Target, a bacterial SRPBCC family protein: MSRTVTLAIELEAAEDAIFDLLRDPRNIPRWAPNFADAVDPEPGASKYLAVKAGQAFALRVVVEPKVRSVDYLREIAPGREGGAFLRVLPRPGGGSVVVMTIPTPPGGDPESARRVLRDELDRLATL

Starting minibinder: SELKKRKQIEEYAKYLKEELGSDDIKDPNLREKVKYYATGYFPFKSKEEAEEYADEIVEILKEQ

Predicted starting complex, target first:
């Protein structure tokens, strides 16, 4: 049975600034290289080719601007998509909150997944 | 450790087997499909690590 890890980070960046960075998956290698170390656009709306550890995969990005959510999706089994799910929220007094959820692999180590996710959000905060 | 790695592989293979059908197991491209799916779950550091995991997973999938 799969598990998930969810973390949040508070940022000084304005909501639209961080959302604009997140909705462009070509930025992923700058803050989340464990998810993809290269991302290139492909023909078709919201479709990209990504690479991780020498393996190319189709990446589909679902963006909902009204609520500033971004989903990075890939096929994880026949007929099943999974990936990373992000939401940008207002921070009272200024700035933003970014919430990110990722599934963890069956048999995986959730603490290792949490550390990876923390590192990614910390990198995001410094862009 | 090798024991922890083997346990991770066994748990993942069990999960993946529930997602695959018999036709998928017989697919001559099974190894590449397994590598593709596993790369989405494991933090592989290299292409070689991904290949190693795929080989072990396929071995388990075919034991039945």
């Amino acid at each position: 049975m799969s598990r998930t890890v969810t973390l949040a980070i508070e940022l000084e960046a304005a909501e639209d600034a961080i959302f604009d960075l997140l909705r462009d998956p070509r930025n992923i290698p700058r803050w989340a290289p464990n998810f993809a170390d290269a991302v290139d656009p492909e023909p078709g709306a919201s479709k990209y080719l990504a690479v991780k550890a020498g393996q190319a995969f189709a990446l589909r990005v679902v963006v909902e601007p009204k609520v500033r959510s971004v989903d990075y999706l890939r096929e994880i089994a026949p007929g099943r998509e999974g990936g990373a799910f992000l939401r940008v929220l207002p921070r009272p007094g200024g700035g933003s909150v970014v919430v990110m959820t990722i599934p963890t692999p069956p048999g995986g180590d959730p603490e290792s997944a949490r550390r990876v996710l923390r590192d990614e959000l910390d990198r995001l905060a410094t862009l | 450790s090798e024991l922890k790695k083997r346990k991770q592989i066994e748990e993942y293979a069990k999960y993946l087997k529930e997602e695959l059908g018999s036709d998928d197991i017989k697919d001559p491209n099974l190894r590449e499909k397994v590598k593709y799916y596993a790369t989405g779950y494991f933090p592989f550091k290299s292409k070689e690590e991904a290949e190693e995991y795929a080989d072990e997973i396929v071995e388990i999938l075919k034991e039945q």

All structures and mutation effects described here are computed predictions, not experimental measurements.

## Variant 1

Is Glu19→Tyr expected to increase the affinity of the binder for the target?

Prediction: No; essentially no change is expected. In the binder's first helix, Glu19 rests against target Ala77 and Arg80 and forms a salt bridge with the arginine. Tyrosine reaches both residues and substitutes a hydrogen bond, suggesting that the negative charge is dispensable. The parent sequence, meaning the best design so far, remains the starting one.

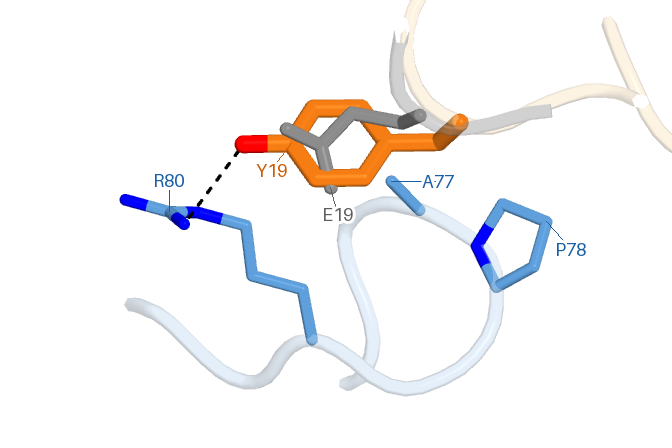
Glu19→Tyr, with the old side chain in gray, the new one in orange, and target Ala77, Pro78 and Arg80 in blue. Only one of the repeated predictions is pictured each time, with dashes for its possible hydrogen bonds; a bond that most other predictions lack is treated as absent in the text.

## Variant 2

Is the Tyr37→Ile variant worth pursuing for binding?

Prediction: No, it is predicted to bind far worse. Tyr37, in the binder's third helix, lies along target Glu75, Ile76, Ala77 and Pro78. The variant cannot be placed reliably on the target, perhaps because a short, branched side chain cannot span this stretch.

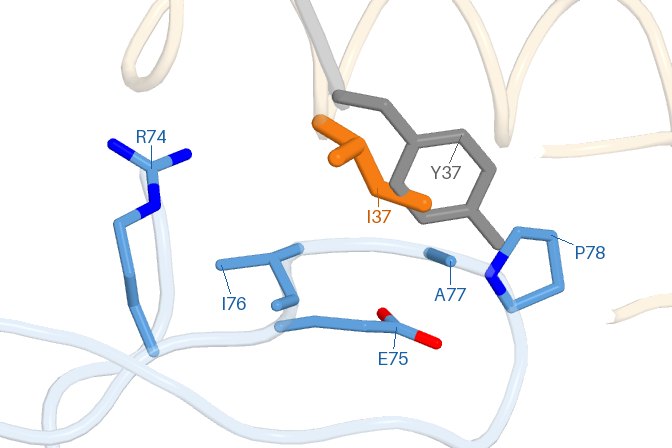
Tyr37→Ile beside the target segment from Arg74 to Pro78.

## Variant 3

Is the interaction with the target likely to be reinforced by Tyr37→Met + Gly40→Trp?

Prediction: No, it is likely undermined. Met37 retains target Ile76, Ala77 and Pro78 but loses Glu75. In the same helix, Gly40 only grazes target Arg74, whereas tryptophan presses against Arg74, Ile76 and Pro103. Despite other gains, binder Thr39 and Phe42 give up contacts with target Lys52. These losses may outweigh the added packing, but neither mutation can be blamed alone.

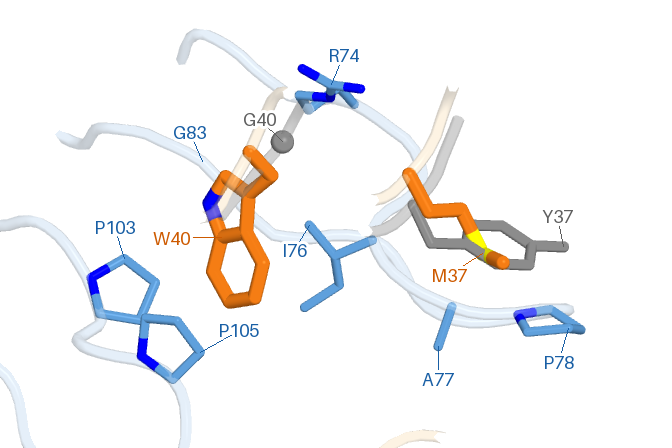
Tyr37→Met + Gly40→Trp among target residues including Arg74, Ile76, Pro78 and Pro103.

## Variant 4

Is Ile25→Val expected to increase affinity?

Prediction: No; about the same affinity is expected. Neither side chain makes lasting contact with the target from this position in the binder's second helix. The parent sequence keeps isoleucine.

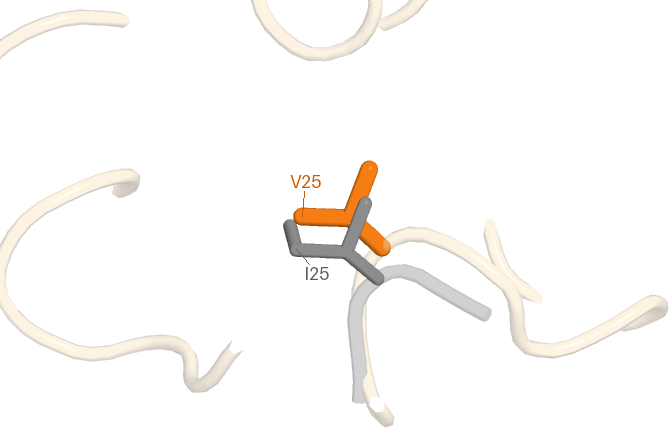
Ile25→Val, with no target residue near enough to show.

## Variant 5

Is the Tyr36→Trp variant worth pursuing for binding?

Prediction: No, its modelled binding is worse. Tyr36, in the binder's third helix, sits against target Gln55 and Phe57, hydrogen-bonds to the backbone of Ala58, and uses its own backbone to bond with Arg74. The variant yields no dependable bound structure. Tryptophan is larger and lacks the hydroxyl, and either difference could spoil the fit.

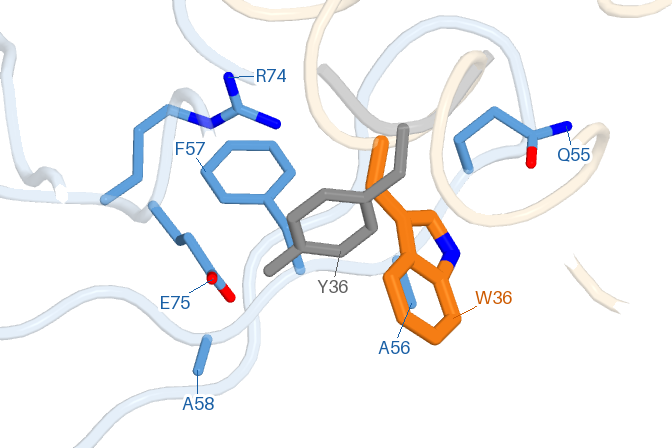
Tyr36→Trp near target Gln55, Phe57, Ala58 and Arg74.

## Variant 6

Is the interaction likely to be reinforced by Thr39→Asn?

Prediction: Yes, it is likely reinforced. In the binder's third helix, Thr39 touches target Lys52 and Gln55, and its backbone hydrogen-bonds to Lys52. Asparagine preserves this, while its side chain bonds to the Lys52 backbone and its own backbone to target Arg74. The amide seems well matched to this polar patch. Asn39 enters the parent sequence.

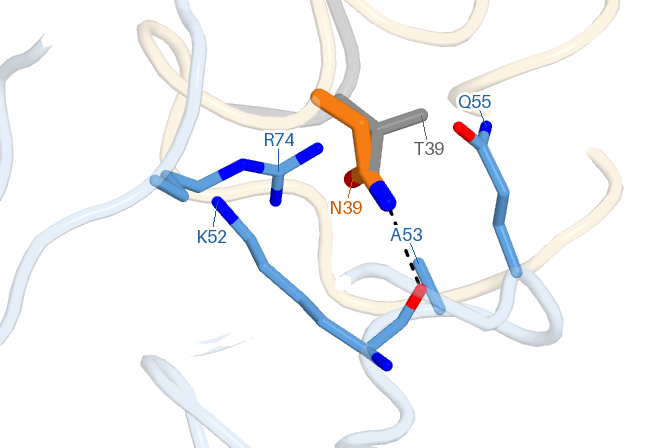
Thr39→Asn with target Lys52, Ala53, Gln55 and Arg74.

## Variant 7

Is Tyr15→Phe + Tyr41→Phe expected to increase affinity?

Prediction: No; a large decrease is expected. Binder Tyr15, in the first helix, meets target Pro106, while Tyr41, in the third, covers target Ile76, Pro105 and Pro106. Removing both hydroxyls leaves the complex uncertain. Neither tyrosine shows a hydrogen bond to the target, so the contacts do not explain the loss.

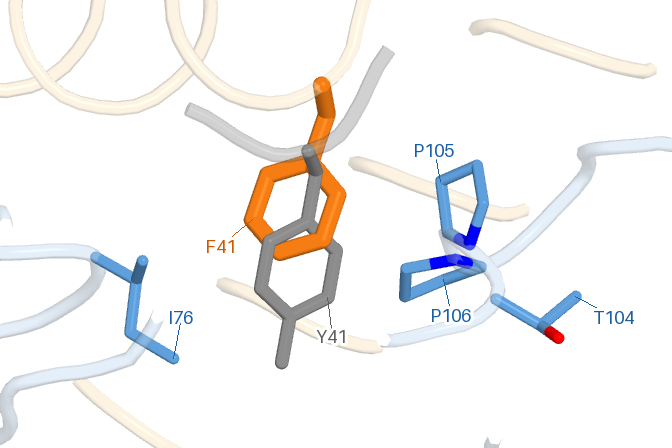
Tyr41→Phe beside target Ile76, Thr104, Pro105 and Pro106.

## Variant 8

Is the Asn39→Tyr + Pro43→Ile variant worth pursuing for binding?

Prediction: No, it is predicted to bind much worse, with no reliable placement. The binder loses the Asn39 amide that bonds to the backbone of target Lys52. Its Pro43 only brushes target Lys52 and Val116 but may stiffen the loop it occupies. Either mutation could be responsible.

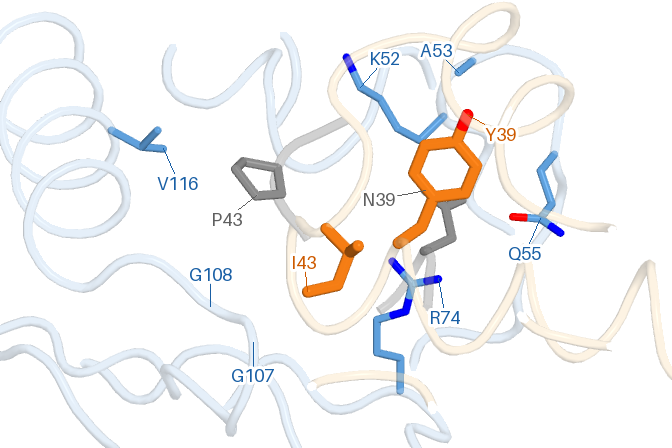
Asn39→Tyr + Pro43→Ile with target residues including Lys52, Gln55, Arg74 and Val116.

## Variant 9

Is the interaction likely to be reinforced by Tyr41→Lys + Phe44→Tyr?

Prediction: No, it is likely undermined severely, and no convincing complex emerges. Lysine puts a charge where the binder's Tyr41 ring meets nonpolar target Ile76, Pro105 and Pro106, a plausible mismatch. Binder Phe44, in a loop, only skims target Lys52 and Ala53, but its mutation may contribute too.

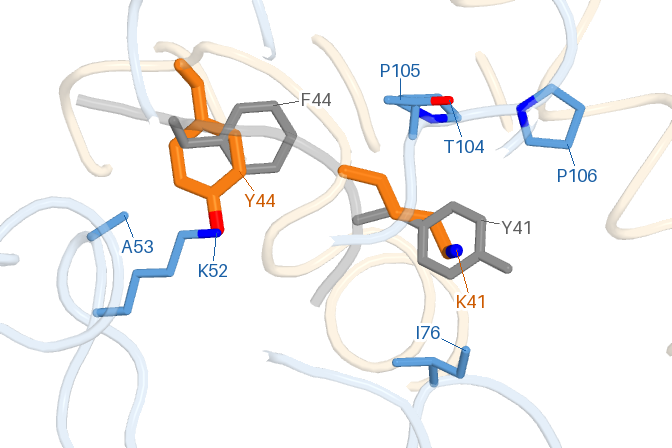
Tyr41→Lys + Phe44→Tyr overlaid on the parent's pose, near target Lys52, Ala53, Ile76 and Pro105.

## Variant 10

Is Leu20→Ile expected to increase affinity?

Prediction: No; a steep decrease is expected. Leu20, in a binder loop, leans on target Pro78, and the variant has no trustworthy bound arrangement. Isoleucine is the same size but branches nearer the backbone, so shape probably matters, for either the contact or the loop itself.

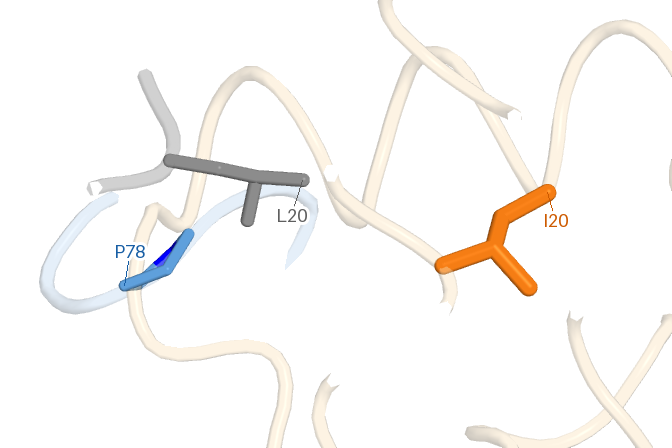
Leu20→Ile overlaid on the parent's pose beside target Pro78.

## Variant 11

Is the Phe44→Tyr variant worth pursuing on its own?

Prediction: No, it is computed to bind worse. Tyrosine settles against target Ala53, and binder Lys4 gains packing with target Asp109. However, binder Asn39 loses its backbone bond to target Arg74, and binder Phe42 leaves target Pro105. The added hydroxyl may shift the loop at its neighbors' expense.

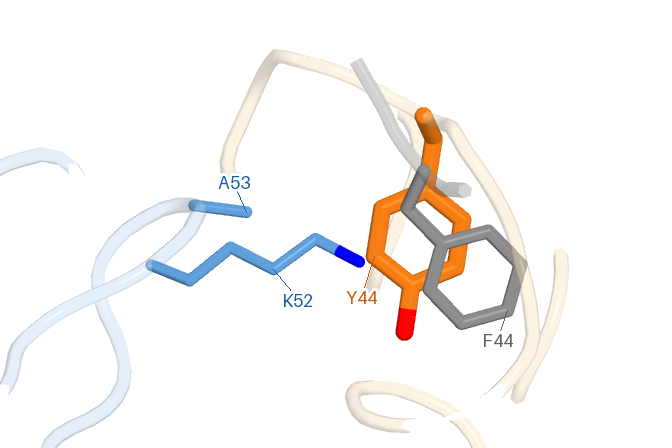
Phe44→Tyr next to target Lys52 and Ala53.

## Variant 12

Is the interaction likely to be reinforced by Leu20→Ala?

Prediction: No, it is likely much weakened, and the binder's placement becomes uncertain. Alanine is probably too short to replace leucine against target Pro78. Together with the isoleucine result, this suggests that both reach and shape count here.

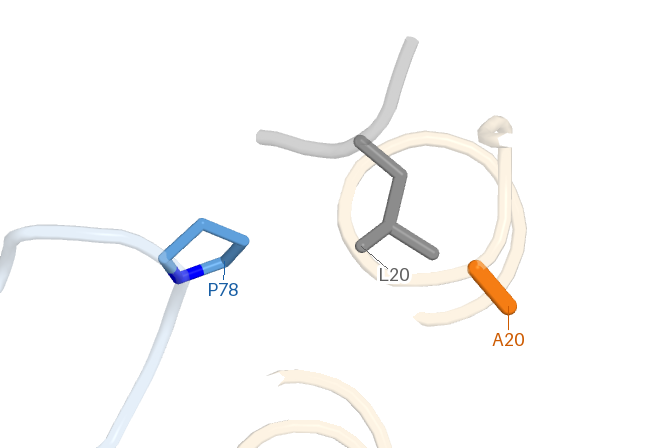
Leu20→Ala superimposed on the parent's pose, with target Pro78.

## Variant 13

Is Glu19→Ser expected to increase affinity?

Prediction: No; a large decrease is expected, with no dependable complex. Binder Glu19 touches target Ala77 and pairs with Arg80. Since uncharged tyrosine is tolerated in variant 1, serine's short reach is a likelier cause than the missing charge alone.

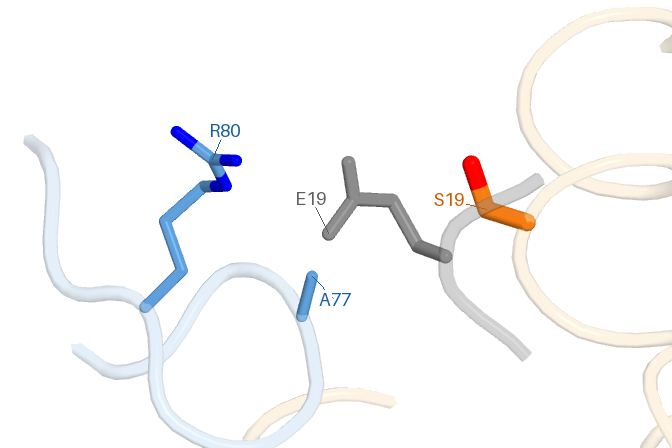
Glu19→Ser overlaid on the parent's pose near target Ala77 and Arg80.

## Variant 14

Is the Glu19→Leu + Tyr37→Trp variant worth pursuing for binding?

Prediction: Yes, it is predicted to bind better. Leu19 trades the salt bridge for packing against target Pro78 and Arg80. Trp37 still spans target Glu75 to Pro78 and adds a hydrogen bond to Glu75, presumably through its ring NH. Binder Tyr12 also gains a bond to the backbone of target Ile76, and binder Tyr15 and Leu16 reach target Ala77. The mutations' effects cannot be separated, and both join the parent sequence.

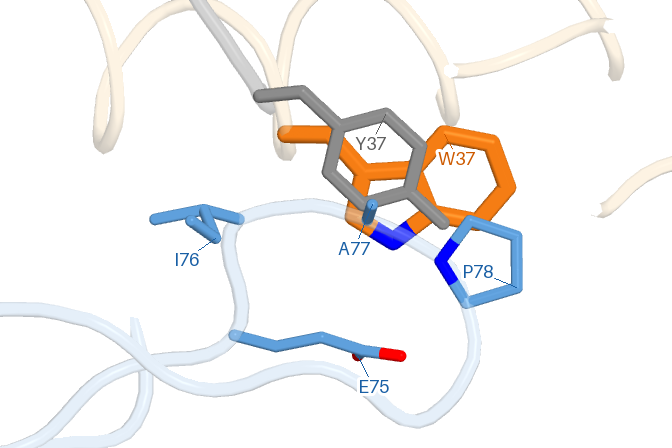
Tyr37→Trp along target Glu75, Ile76, Ala77 and Pro78.

## Variant 15

Is the interaction likely to be reinforced by Lys7→Tyr + Tyr15→Trp?

Prediction: Yes, it is likely reinforced. In the binder's first helix, Lys7 has no stable partner on the target, whereas tyrosine reaches Gly107. Tyr15 contacts only target Ala77 in this parent, and the broader tryptophan adds Ile76 and Arg80. Together the rings appear to outweigh the loss of binder Lys4's salt bridge to target Asp109 and binder Gln8's contact with target Gly108. Both mutations are carried forward.

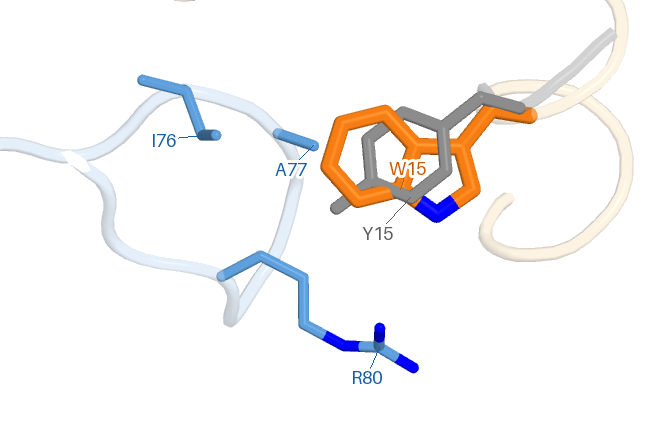
Tyr15→Trp beside target Ile76, Ala77 and Arg80.

## Variant 16

Is Ala50→Ile expected to increase affinity?

Prediction: Yes, an increase is expected. Neither residue steadily touches the target from the binder's fourth helix, so the effect is presumably indirect. Binder Gln8 gains a hydrogen bond to the backbone of target Pro105, Asn39 gains one to target Lys52, and Tyr36 meets target Gln55. Binder Glu11 and Phe42 lose contacts with target Pro106 and Lys52, respectively. Ile50 joins the parent sequence.

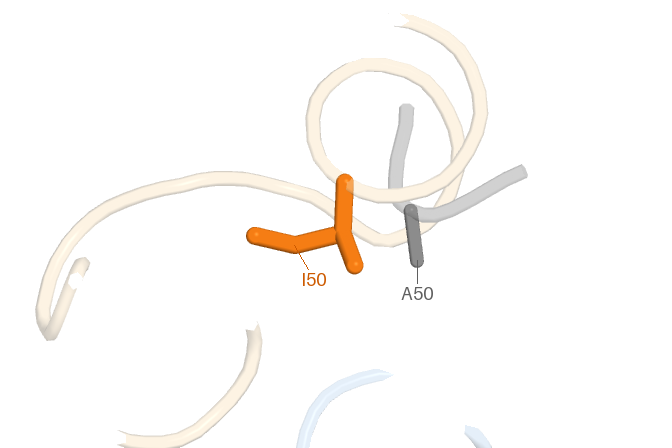
Ala50→Ile, with no target residue close enough to draw.

## Variant 17

Is the Gly40→Met + Lys47→Arg variant worth pursuing for binding?

Prediction: No, it is predicted to bind far worse. Where glycine scarcely meets the target, Met40 contacts Phe57, Arg74, Glu75 and Ile76. In the fourth helix, Arg47 replaces lysine's packing against target Ala53 with a bond to its backbone. Meanwhile, binder Gln8 leaves target Pro105, and the backbone bond to target Arg74 passes from binder Tyr36 to Met40. Bulk at position 40 may displace other contacts, as is possible in variant 3, but neither variant isolates it.

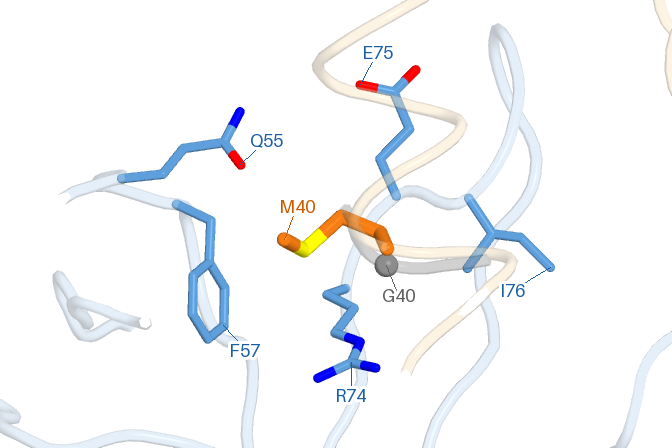
Gly40→Met among target Gln55, Phe57, Arg74, Glu75 and Ile76.

## What the predictions favor

The best design is variant 16, which carries Lys7→Tyr + Tyr15→Trp + Glu19→Leu + Tyr37→Trp + Thr39→Asn + Ala50→Ile. Its interface is modelled with confidence, and its predicted binding is far better than that of the starting design.

Final sequence: SELKKRYQIEEYAKWLKELLGSDDIKDPNLREKVKYWANGYFPFKSKEEIEEYADEIVEILKEQ

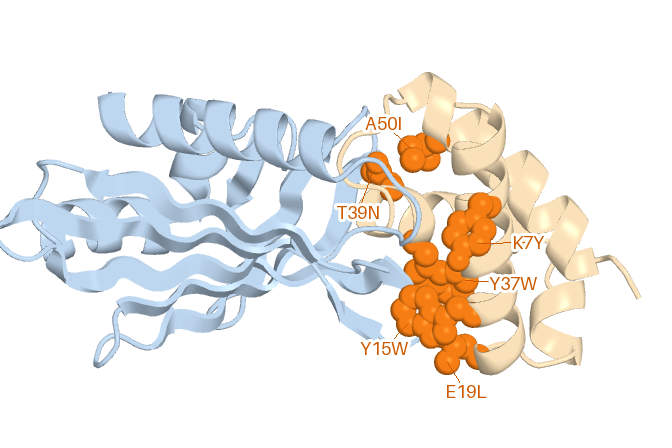
The final complex, with the target in pale blue, the binder in pale orange and the mutated side chains as orange spheres.

The predictions favor covering the target's Glu75 to Arg80 stretch with large aromatic and aliphatic side chains: binder Trp15, Leu16, Leu19, Leu20 and Trp37. Around target Lys52, Gln55 and Ala58, they favor the hydrogen bonding of binder Asn39 and Tyr36. Binder Tyr7, Gln8 and Tyr41 engage the target loop from Pro105 to Gly107, and in the final model binder Phe44 lies against nonpolar target Ile102, Ala113, Val116 and Leu117. Away from the interface, isoleucine is preferred to alanine at binder position 50.

In the binder, the predictions argue against serine at 19, isoleucine or alanine at 20, tryptophan at 36, isoleucine at 37 and tyrosine at 44. Enlarging Gly40 or replacing Tyr41 also looks risky, though that evidence comes only from paired mutations.